The starting design is a 67-residue helical minibinder that sits with its second helix against a lysozyme from Pseudomonadota. Every structure and binding effect described here is computed rather than measured.

Target sequence: MNYKKMTRIGFIAVHCSATPGTSVNIGASDIRQWHRKLGWRDIGYHYVIKRDGTVEKGRPDDMPGAHEPKINSQSIAVCLVGGSPPIGSPEQKKGLGENNYTSAQWASLKKLVTELHAKHPNAVVLGHRDVPGVRKACPSFDVKPWWAENKPQ

Starting binder: SEEKEKERVELAKELAKEFKIEVPDLKNPTIDDVQYILLEVMEKTGYGKELKGEIKKKFDRAVELAN

Folding the sequences together gives this model.
């Protein structure tokens, strides 16, 4: 276990895997394999929410992520499996996202983000596309309005 | 090797410019920045399915040099 522990979490960042909704069996082990092929030693996210709502652990919560260079050292990253139109479609080629998450995924996202925010009450909950300078659809929905509606009163 | 790392970095810089991918310091990217660039290319191209020609050669070489 050789990494510099994060001492402060400023963000809870929601991502997607940018896979189509029809890819129903993707989980943390698949994403870890893809990330290792690119040269990472481990999956870049801290949590993965599968299509069936199962929440799988990635990196330890105090380990810097590998998901967005601007915030890796001060964030916890949650990845929803999905978020892409069909591969090869005109929408995908235009860089558009698709909000294709399942009811089980929405329930797990709310529960998980609520728990993480309770542990890190000063953290800003945002989507990857909300990070300044990021030009992508990820996670294919507006996280800030979603959190405003779903956070505990 | 250092030569392989330098080649991988230069390929990543070219890919970041082609795909308009931002990292904190593109002139001196970290190892993590290089890997992030390659992930972004995969996601923007349907996990590589849309890569063709010279860009595909650069991407494939950059991935090969990580291993």
């Amino acid at each position: 276990m050789n990494y510099k522990k994060m001492t402060r979490i400023g963000f809870i960042a929601v991502h997607c895997s940018a896979t189509p909704g029809t890819s129903v069996n993707i989980g943390a082990s698949d994403i870890r394999q893809w990330h290792r092929k690119l040269g990472w030693r481990d999956i870049g996210y801290h949590y993965v929410i599968k299509r069936d709502g199962t929440v799988e652990k990635g990196r330890p919560d105090d380990m810097p992520g590998a998901h967005e260079p601007k915030i890796n050292s001060q964030s916890i990253a949650v990845c929803l499996v999905g978020g892409s139109p069909p591969i090869g479609s005109p929408e995908q080629k235009k860089g558009l996202g698709e909000n294709n998450y399942t009811s089980a995924q929405w329930a797990s996202l709310k529960k998980l983000v609520t728990e993480l925010h309770a542990k890190h009450p000063n953290a800003v909950v945002l989507g990857h596309r909300d990070v300044p300078g990021v030009r992508k659809a990820c996670p294919s929905f507006d996280v800030k309005p979603w959190w405003a509606e779903n956070k505990p009163q | 090797s250092e030569e392989k790392e330098k080649e991988r970095v230069e390929l990543a810089k070219e890919l970041a410019k082609e795909f308009k991918i931002e990292v904190p310091d593109l002139k001196n990217p970290t190892i993590d920045d290089v890997q992030y660039i390659l992930l972004e290319v995969m996601e923007k191209t349907g996990y590589g399915k849309e890569l063709k020609g010279e860009i595909k050669k650069k991407f494939d070489r950059a991935v090969e040099l990580a291993n």

From that helix, Gln35, Tyr36, Leu39 and Met42 cover a patch around target Leu38 and Trp40, while Glu40 and Glu43 form salt bridges with target Lys136. Arg8 reaches in from the first helix, and the binder's loops add contacts through Glu22, Pro24 and Tyr47. This design is the initial baseline, the best so far, from which each mutant is made and against which it is judged.

Predicted binding after Gln35Met/Glu40Lys deteriorates sharply. In the baseline, Gln35 hydrogen-bonds to target Trp40 and the Gly39 backbone, and Glu40 pairs with target Lys136. Methionine lacks the amide, and lysine would face a like charge. Either could be responsible, but the mutant has no reliable pose to inspect.

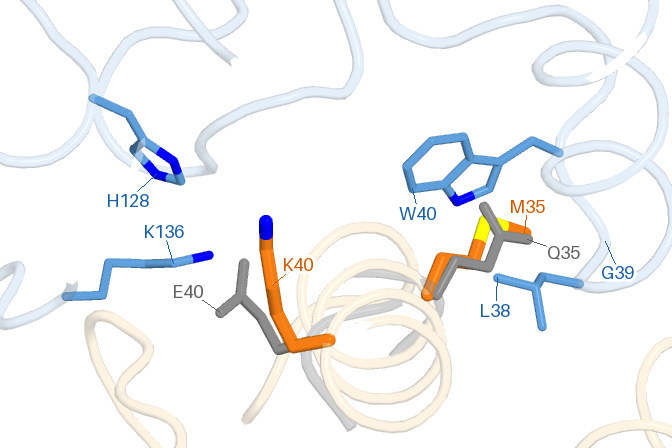
Gln35Met/Glu40Lys near target Gly39, Trp40 and Lys136, with old side chains gray, new ones orange and target residues blue. Here and below, any dashes link polar atoms that lie close in one sampled model; a bond that most other predictions lack is treated as absent in the text.

Honestly, the Glu40Trp/Tyr47Asn mutant looks like a big step backward in the predictions. Tryptophan cannot keep the salt bridge to target Lys136, and asparagine offers much less surface than the tyrosine lying against target Thr19 and Trp34. The binder's placement becomes uncertain, and the two effects cannot be separated.

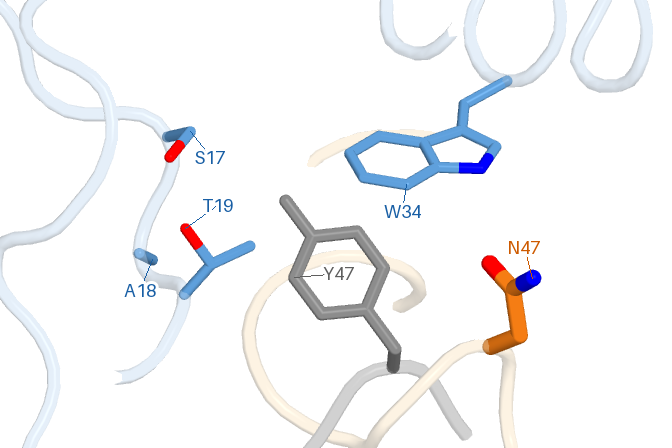
Tyr47Asn, laid onto the baseline pose, near target Ser17, Thr19 and Trp34.

As far as modelled binding goes, Arg8Met is detrimental. Arg8 hydrogen-bonds to the backbone of target Leu38, whereas methionine finds no lasting partner. That missing bond is the likely cost, and a new salt bridge from binder Glu22 to target Arg135 does not make up for it.

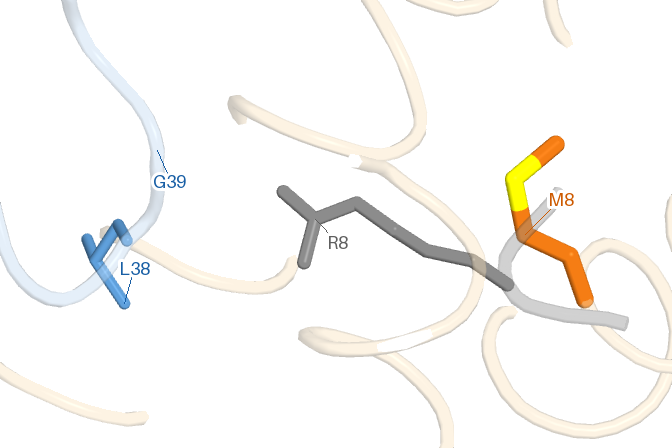
Arg8Met beside target Leu38 and Gly39.

For Gln35Lys/Leu38Ile, the computed verdict is a heavy loss. The binder's Leu38 only grazes the target's Leu38, while Gln35 fits closely against target Gly39 and Trp40. Losing the glutamine is therefore the stronger suspect, though the edits come together and yield no dependable pose.

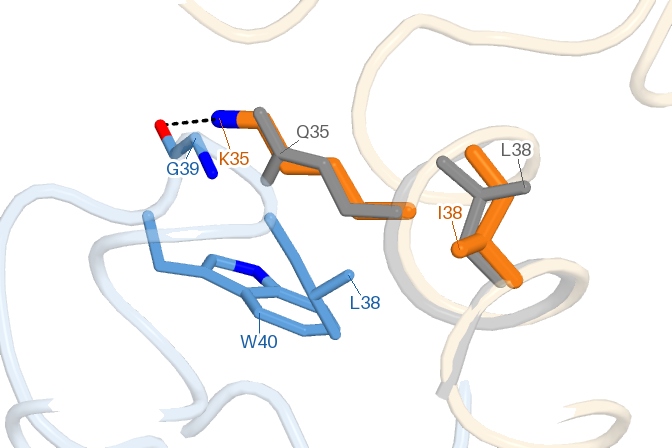
Gln35Lys/Leu38Ile facing target Leu38, Gly39 and Trp40.

My read on Ala66Gln/Asn67Asp is a probable loss in predicted affinity. At the binder's C-terminus, Gln66 turns alanine's faint contact into hydrogen bonds with the backbone of target Lys37 and Gly39. Asp67 gives up asparagine's light touch on target Arg36 and Lys37. These contacts do not readily explain the decline.

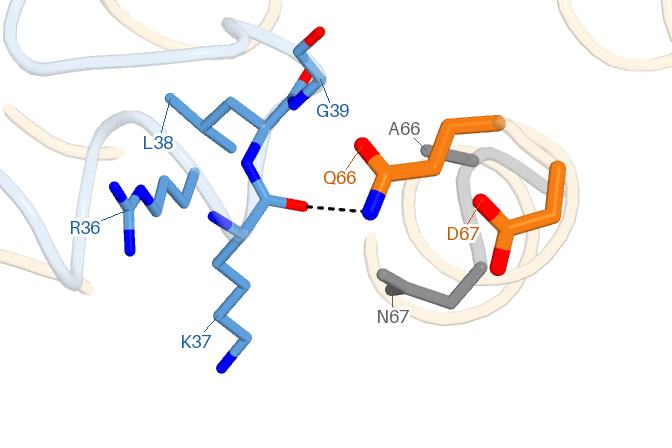
Ala66Gln/Asn67Asp alongside target Arg36 through Gly39.

Modelled binding after Arg8Met/Glu22Asp deteriorates. The bond to the target Leu38 backbone disappears again, and the shorter acid at binder position 22 pairs with target Arg135 in place of Lys70. Binder Gln35 also loses its hold on target Gly39. Since Arg8Met is unfavorable alone, the aspartate need not be at fault.

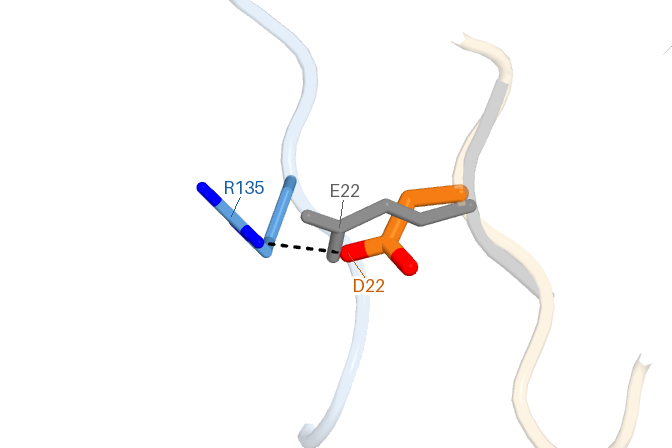
Glu22Asp near target Arg135, with the old binder laid onto the new pose.

The Phe59Trp mutant looks like a step backward in the modelling. The larger ring on the third helix rests against target Leu38, which phenylalanine hardly reaches, but binder Gln35 no longer packs against target Gly39. The added bulk may disturb the neighboring fit.

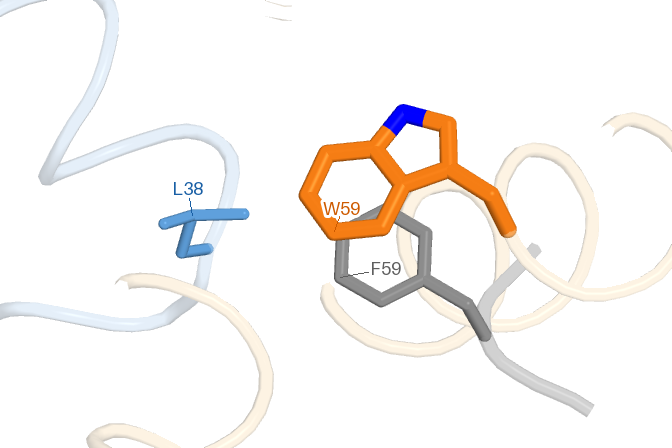
Phe59Trp next to target Leu38.

For predicted binding, Leu39Met/Glu40Tyr is strongly detrimental. Leu39 normally nestles among target His35, Leu38 and Trp40. The mutant makes that side chain more flexible and also removes an acid facing target Lys136. No trustworthy pose emerges, as with the earlier pairs that remove this charge.

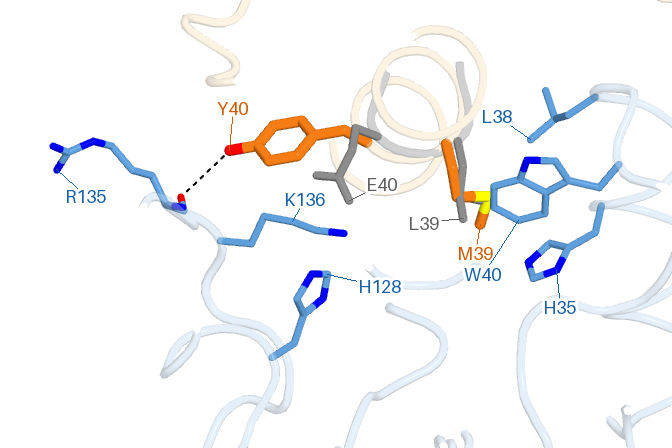
Leu39Met/Glu40Tyr with target His35, Leu38, Trp40 and Lys136.

On Tyr36Phe, the computed verdict is neutral. Tyr36 lies against target Trp40, His67, Pro69 and His128 and hydrogen-bonds to Glu68 and His128. Phenylalanine loses those bonds and only skims the site. A new salt bridge between binder Glu22 and target Arg135 may compensate. The baseline keeps tyrosine.

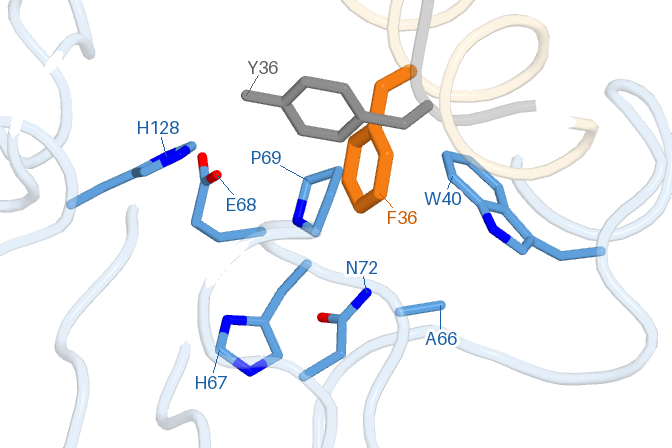
Tyr36Phe among target Trp40, His67, Glu68, Pro69 and His128.

Here is my read on Pro24His/Asn67Trp: probably a large loss in predicted affinity. Pro24 rests on target Pro69 and may stiffen its own loop, while Asn67 just brushes the target. A looser loop or a bulky terminus could do the damage, but the mutant cannot be placed well enough to tell.

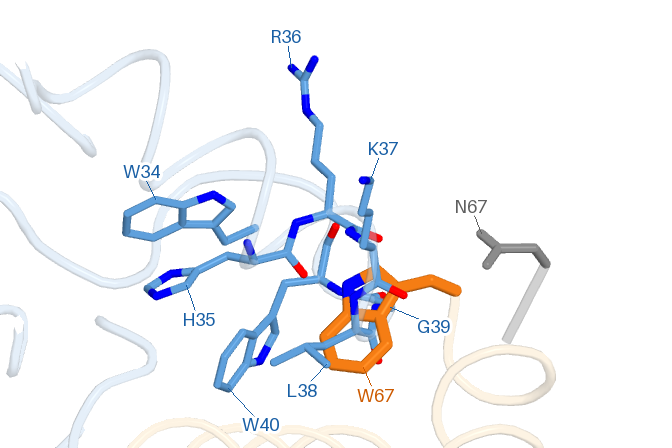
Asn67Trp, laid onto the baseline pose, near target Trp34 through Trp40.

Predicted binding after Glu40Asp improves. Aspartate keeps both the packing and the salt bridge with target Lys136, so the contacts alone do not explain the gain. A shorter side chain may hold the same charge in place with less freedom to lose. Asp40 enters the baseline.

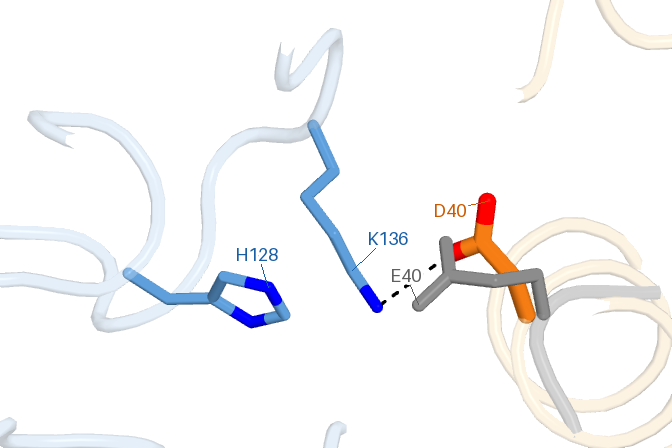
Glu40Asp beside target His128 and Lys136.

Honestly, the Glu22Phe mutant looks like a wash in the predictions. Glu22 now pairs with target Lys70 and Arg135, and phenylalanine trades those salt bridges for packing against Arg135. New contacts elsewhere, including a bond from binder Tyr36 to the target Glu68 backbone, may balance the exchange. The edit is not kept.

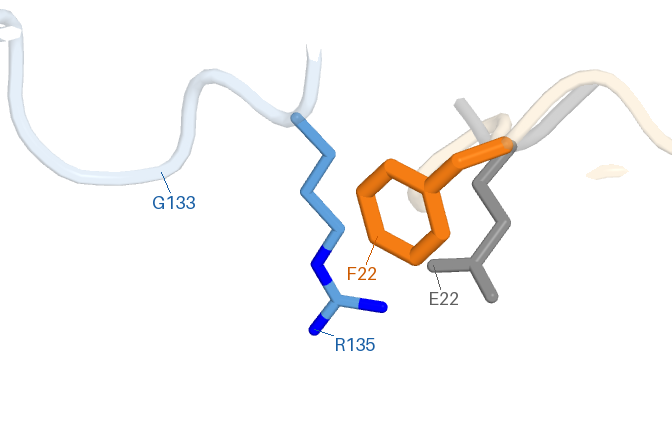
Glu22Phe near target Gly133 and Arg135, with the old binder laid onto the new pose.

As far as computed binding goes, Ser1Asp/Val63Ile is detrimental. Binder position 1 has no stable target contact in either form. On the third helix, Ile63 keeps valine's contact with target Lys37 and reaches Leu38 too. Nothing in these contacts accounts for the loss.

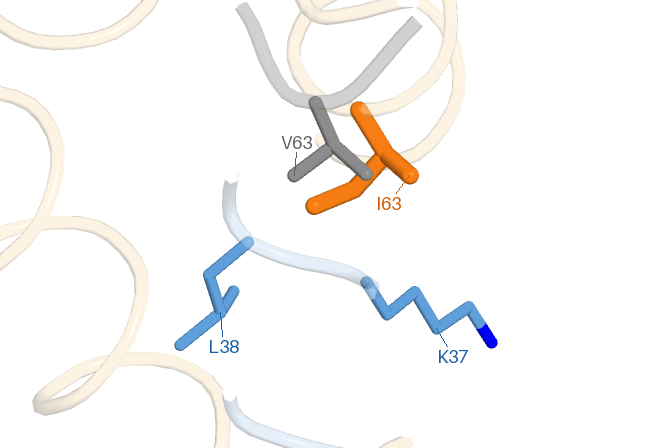
Val63Ile next to target Lys37 and Leu38.

For Glu22Ser/Tyr47Met, the predicted verdict is a gain. Ser22 replaces glutamate's salt bridges with a hydrogen bond to target Lys70. Met47 drops tyrosine's bond to the target Ser17 backbone but still covers Thr19 and Trp34, where a flexible nonpolar chain may settle more easily. Binder Lys20 ends up near the like charge of target Arg135. Neither edit can be credited alone, and both join Asp40 in the baseline.

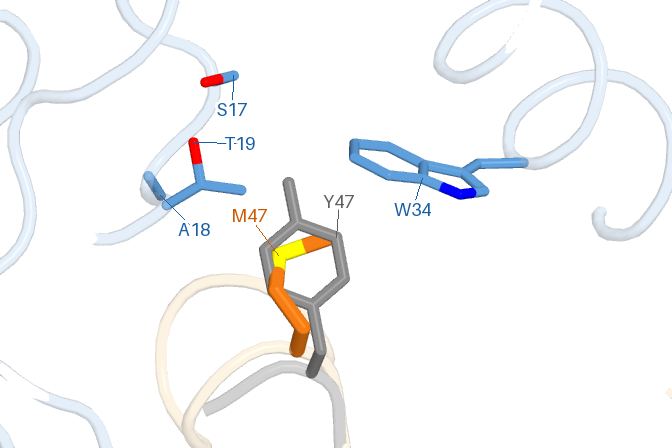
Tyr47Met with target Ser17, Ala18, Thr19 and Trp34.

My read on Lys44Arg is that it probably makes no real difference to predicted affinity. This second-helix residue hydrogen-bonds to the target Arg135 backbone either way, as suits an exchange of long, basic side chains. An added bond from its own backbone to target Gln92 brings no clear benefit, and lysine stays.

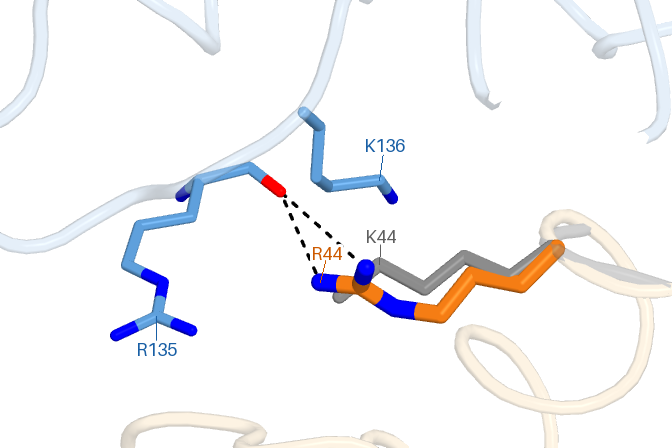
Lys44Arg near target Arg135 and Lys136.

Computed binding after Tyr36Phe/Thr45Ile deteriorates badly. Phe36 retains packing only on target His67 and Pro69, and Ile45 loses threonine's glancing contact with target Gln92. Binder Ser22 and Lys44 also lose their hydrogen bonds to the target. Because Tyr36Phe alone is neutral in the starting design, the cause could be Ile45, the combination, or a greater reliance on tyrosine in this baseline.

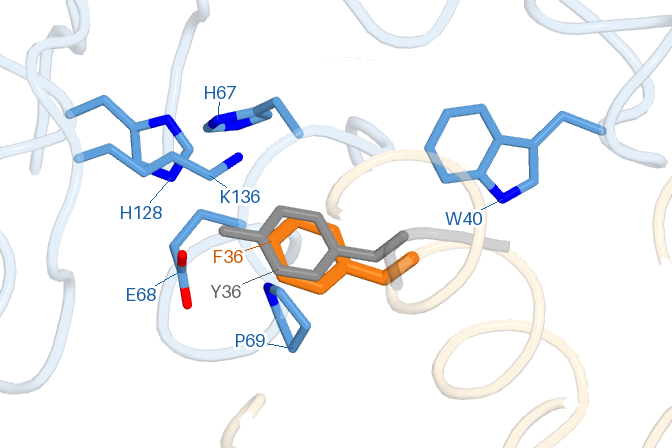
Tyr36Phe with target Trp40, His67, Glu68, Pro69 and His128.

The Lys20Asp/Leu39Ala mutant looks like a step backward for predicted binding. In the loop, Asp20 converts a likely repulsion from target Arg135 into a salt bridge. Ala39, however, reaches only target Trp40, giving up His35 and Leu38. Target Trp40 also loses a hydrogen bond from binder Asp32 and packing from binder Tyr36. The thinner core plausibly outweighs the better charge match.

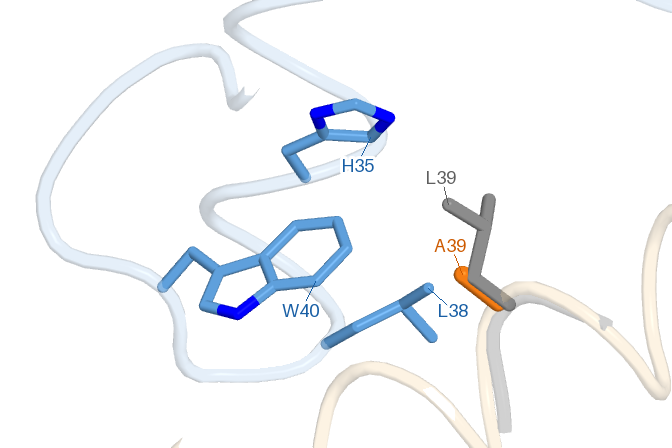
Leu39Ala facing target His35, Leu38 and Trp40.

As far as modelled binding goes, Lys44Arg/Ala66Gln is beneficial. Arg44 again bonds to target Gln92 and the Arg135 backbone, while Gln66 hydrogen-bonds to the backbone of target Lys37 and Gly39, which alanine merely grazes. Lys44Arg alone is neutral on this same baseline, so the glutamine appears to make the difference, by itself or in concert with arginine. Both edits carry forward.

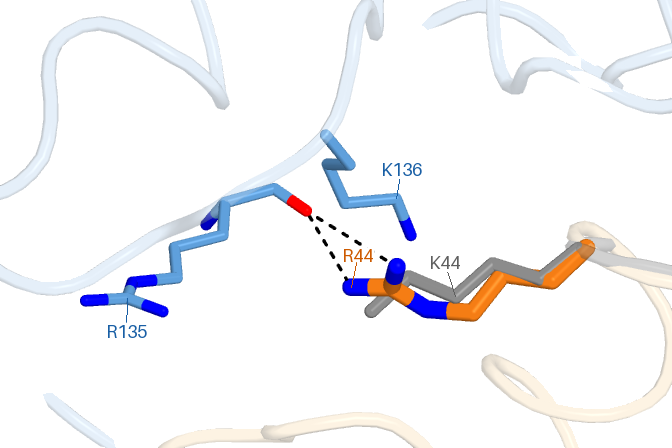
Lys44Arg beside target Arg135 and Lys136.

For Leu39Glu/Met42Phe, the computed verdict is a large loss. Glu39 keeps contact with target Leu38 but leaves His35 and Trp40, and binder Asp32 and Tyr36 again lose their grip on that tryptophan. Phe42 adds target Trp34 to methionine's contact with Leu38. Placing a charge in a largely nonpolar site is the likelier problem, although it is not tested alone.

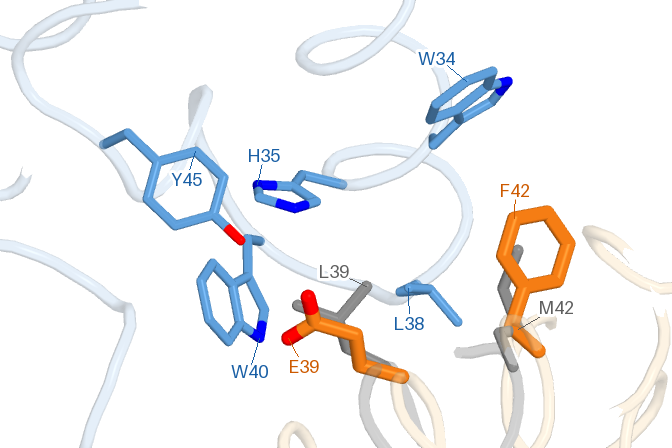
Leu39Glu/Met42Phe among target Trp34, His35, Leu38 and Trp40.

The best design overall is Glu22Ser/Glu40Asp/Lys44Arg/Tyr47Met/Ala66Gln. It is predicted to bind far better than the starting design, and its interface is modelled with confidence.

Final binder: SEEKEKERVELAKELAKEFKISVPDLKNPTIDDVQYILLDVMERTGMGKELKGEIKKKFDRAVELQN

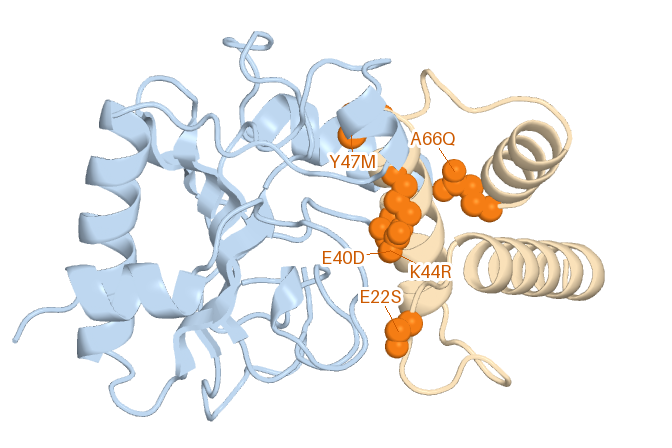
The whole final complex, with the target pale blue, the binder pale orange and side chains that differ from the start as orange spheres.

Against this target, the predictions favor a helix that combines nonpolar packing with well-placed polar groups. Leucine at binder position 39 and methionine at 42 cover the patch formed by target His35, Leu38 and Trp40. Around them, binder Asp32, Gln35 and Tyr36 supply hydrogen bonds, with tyrosine the safer choice even though phenylalanine is tolerated in the starting design. Target Lys136 is best met by acids: aspartate at binder position 40, alongside the unchanged Glu43.

At the edges, the predictions favor side chains that bond to the target's backbone, namely Arg8, Gln66 and a long basic residue at 44. Binder position 22 is permissive, and serine there does well together with methionine at 47. The changes to avoid, mostly inferred from paired edits, are removing the acid at 40, replacing Gln35 or Arg8, and shrinking or charging Leu39. Extra bulk around target Leu38 also deserves caution, since the mutants enlarging binder positions 42, 59 or 63 all gain local packing yet are predicted to bind less well.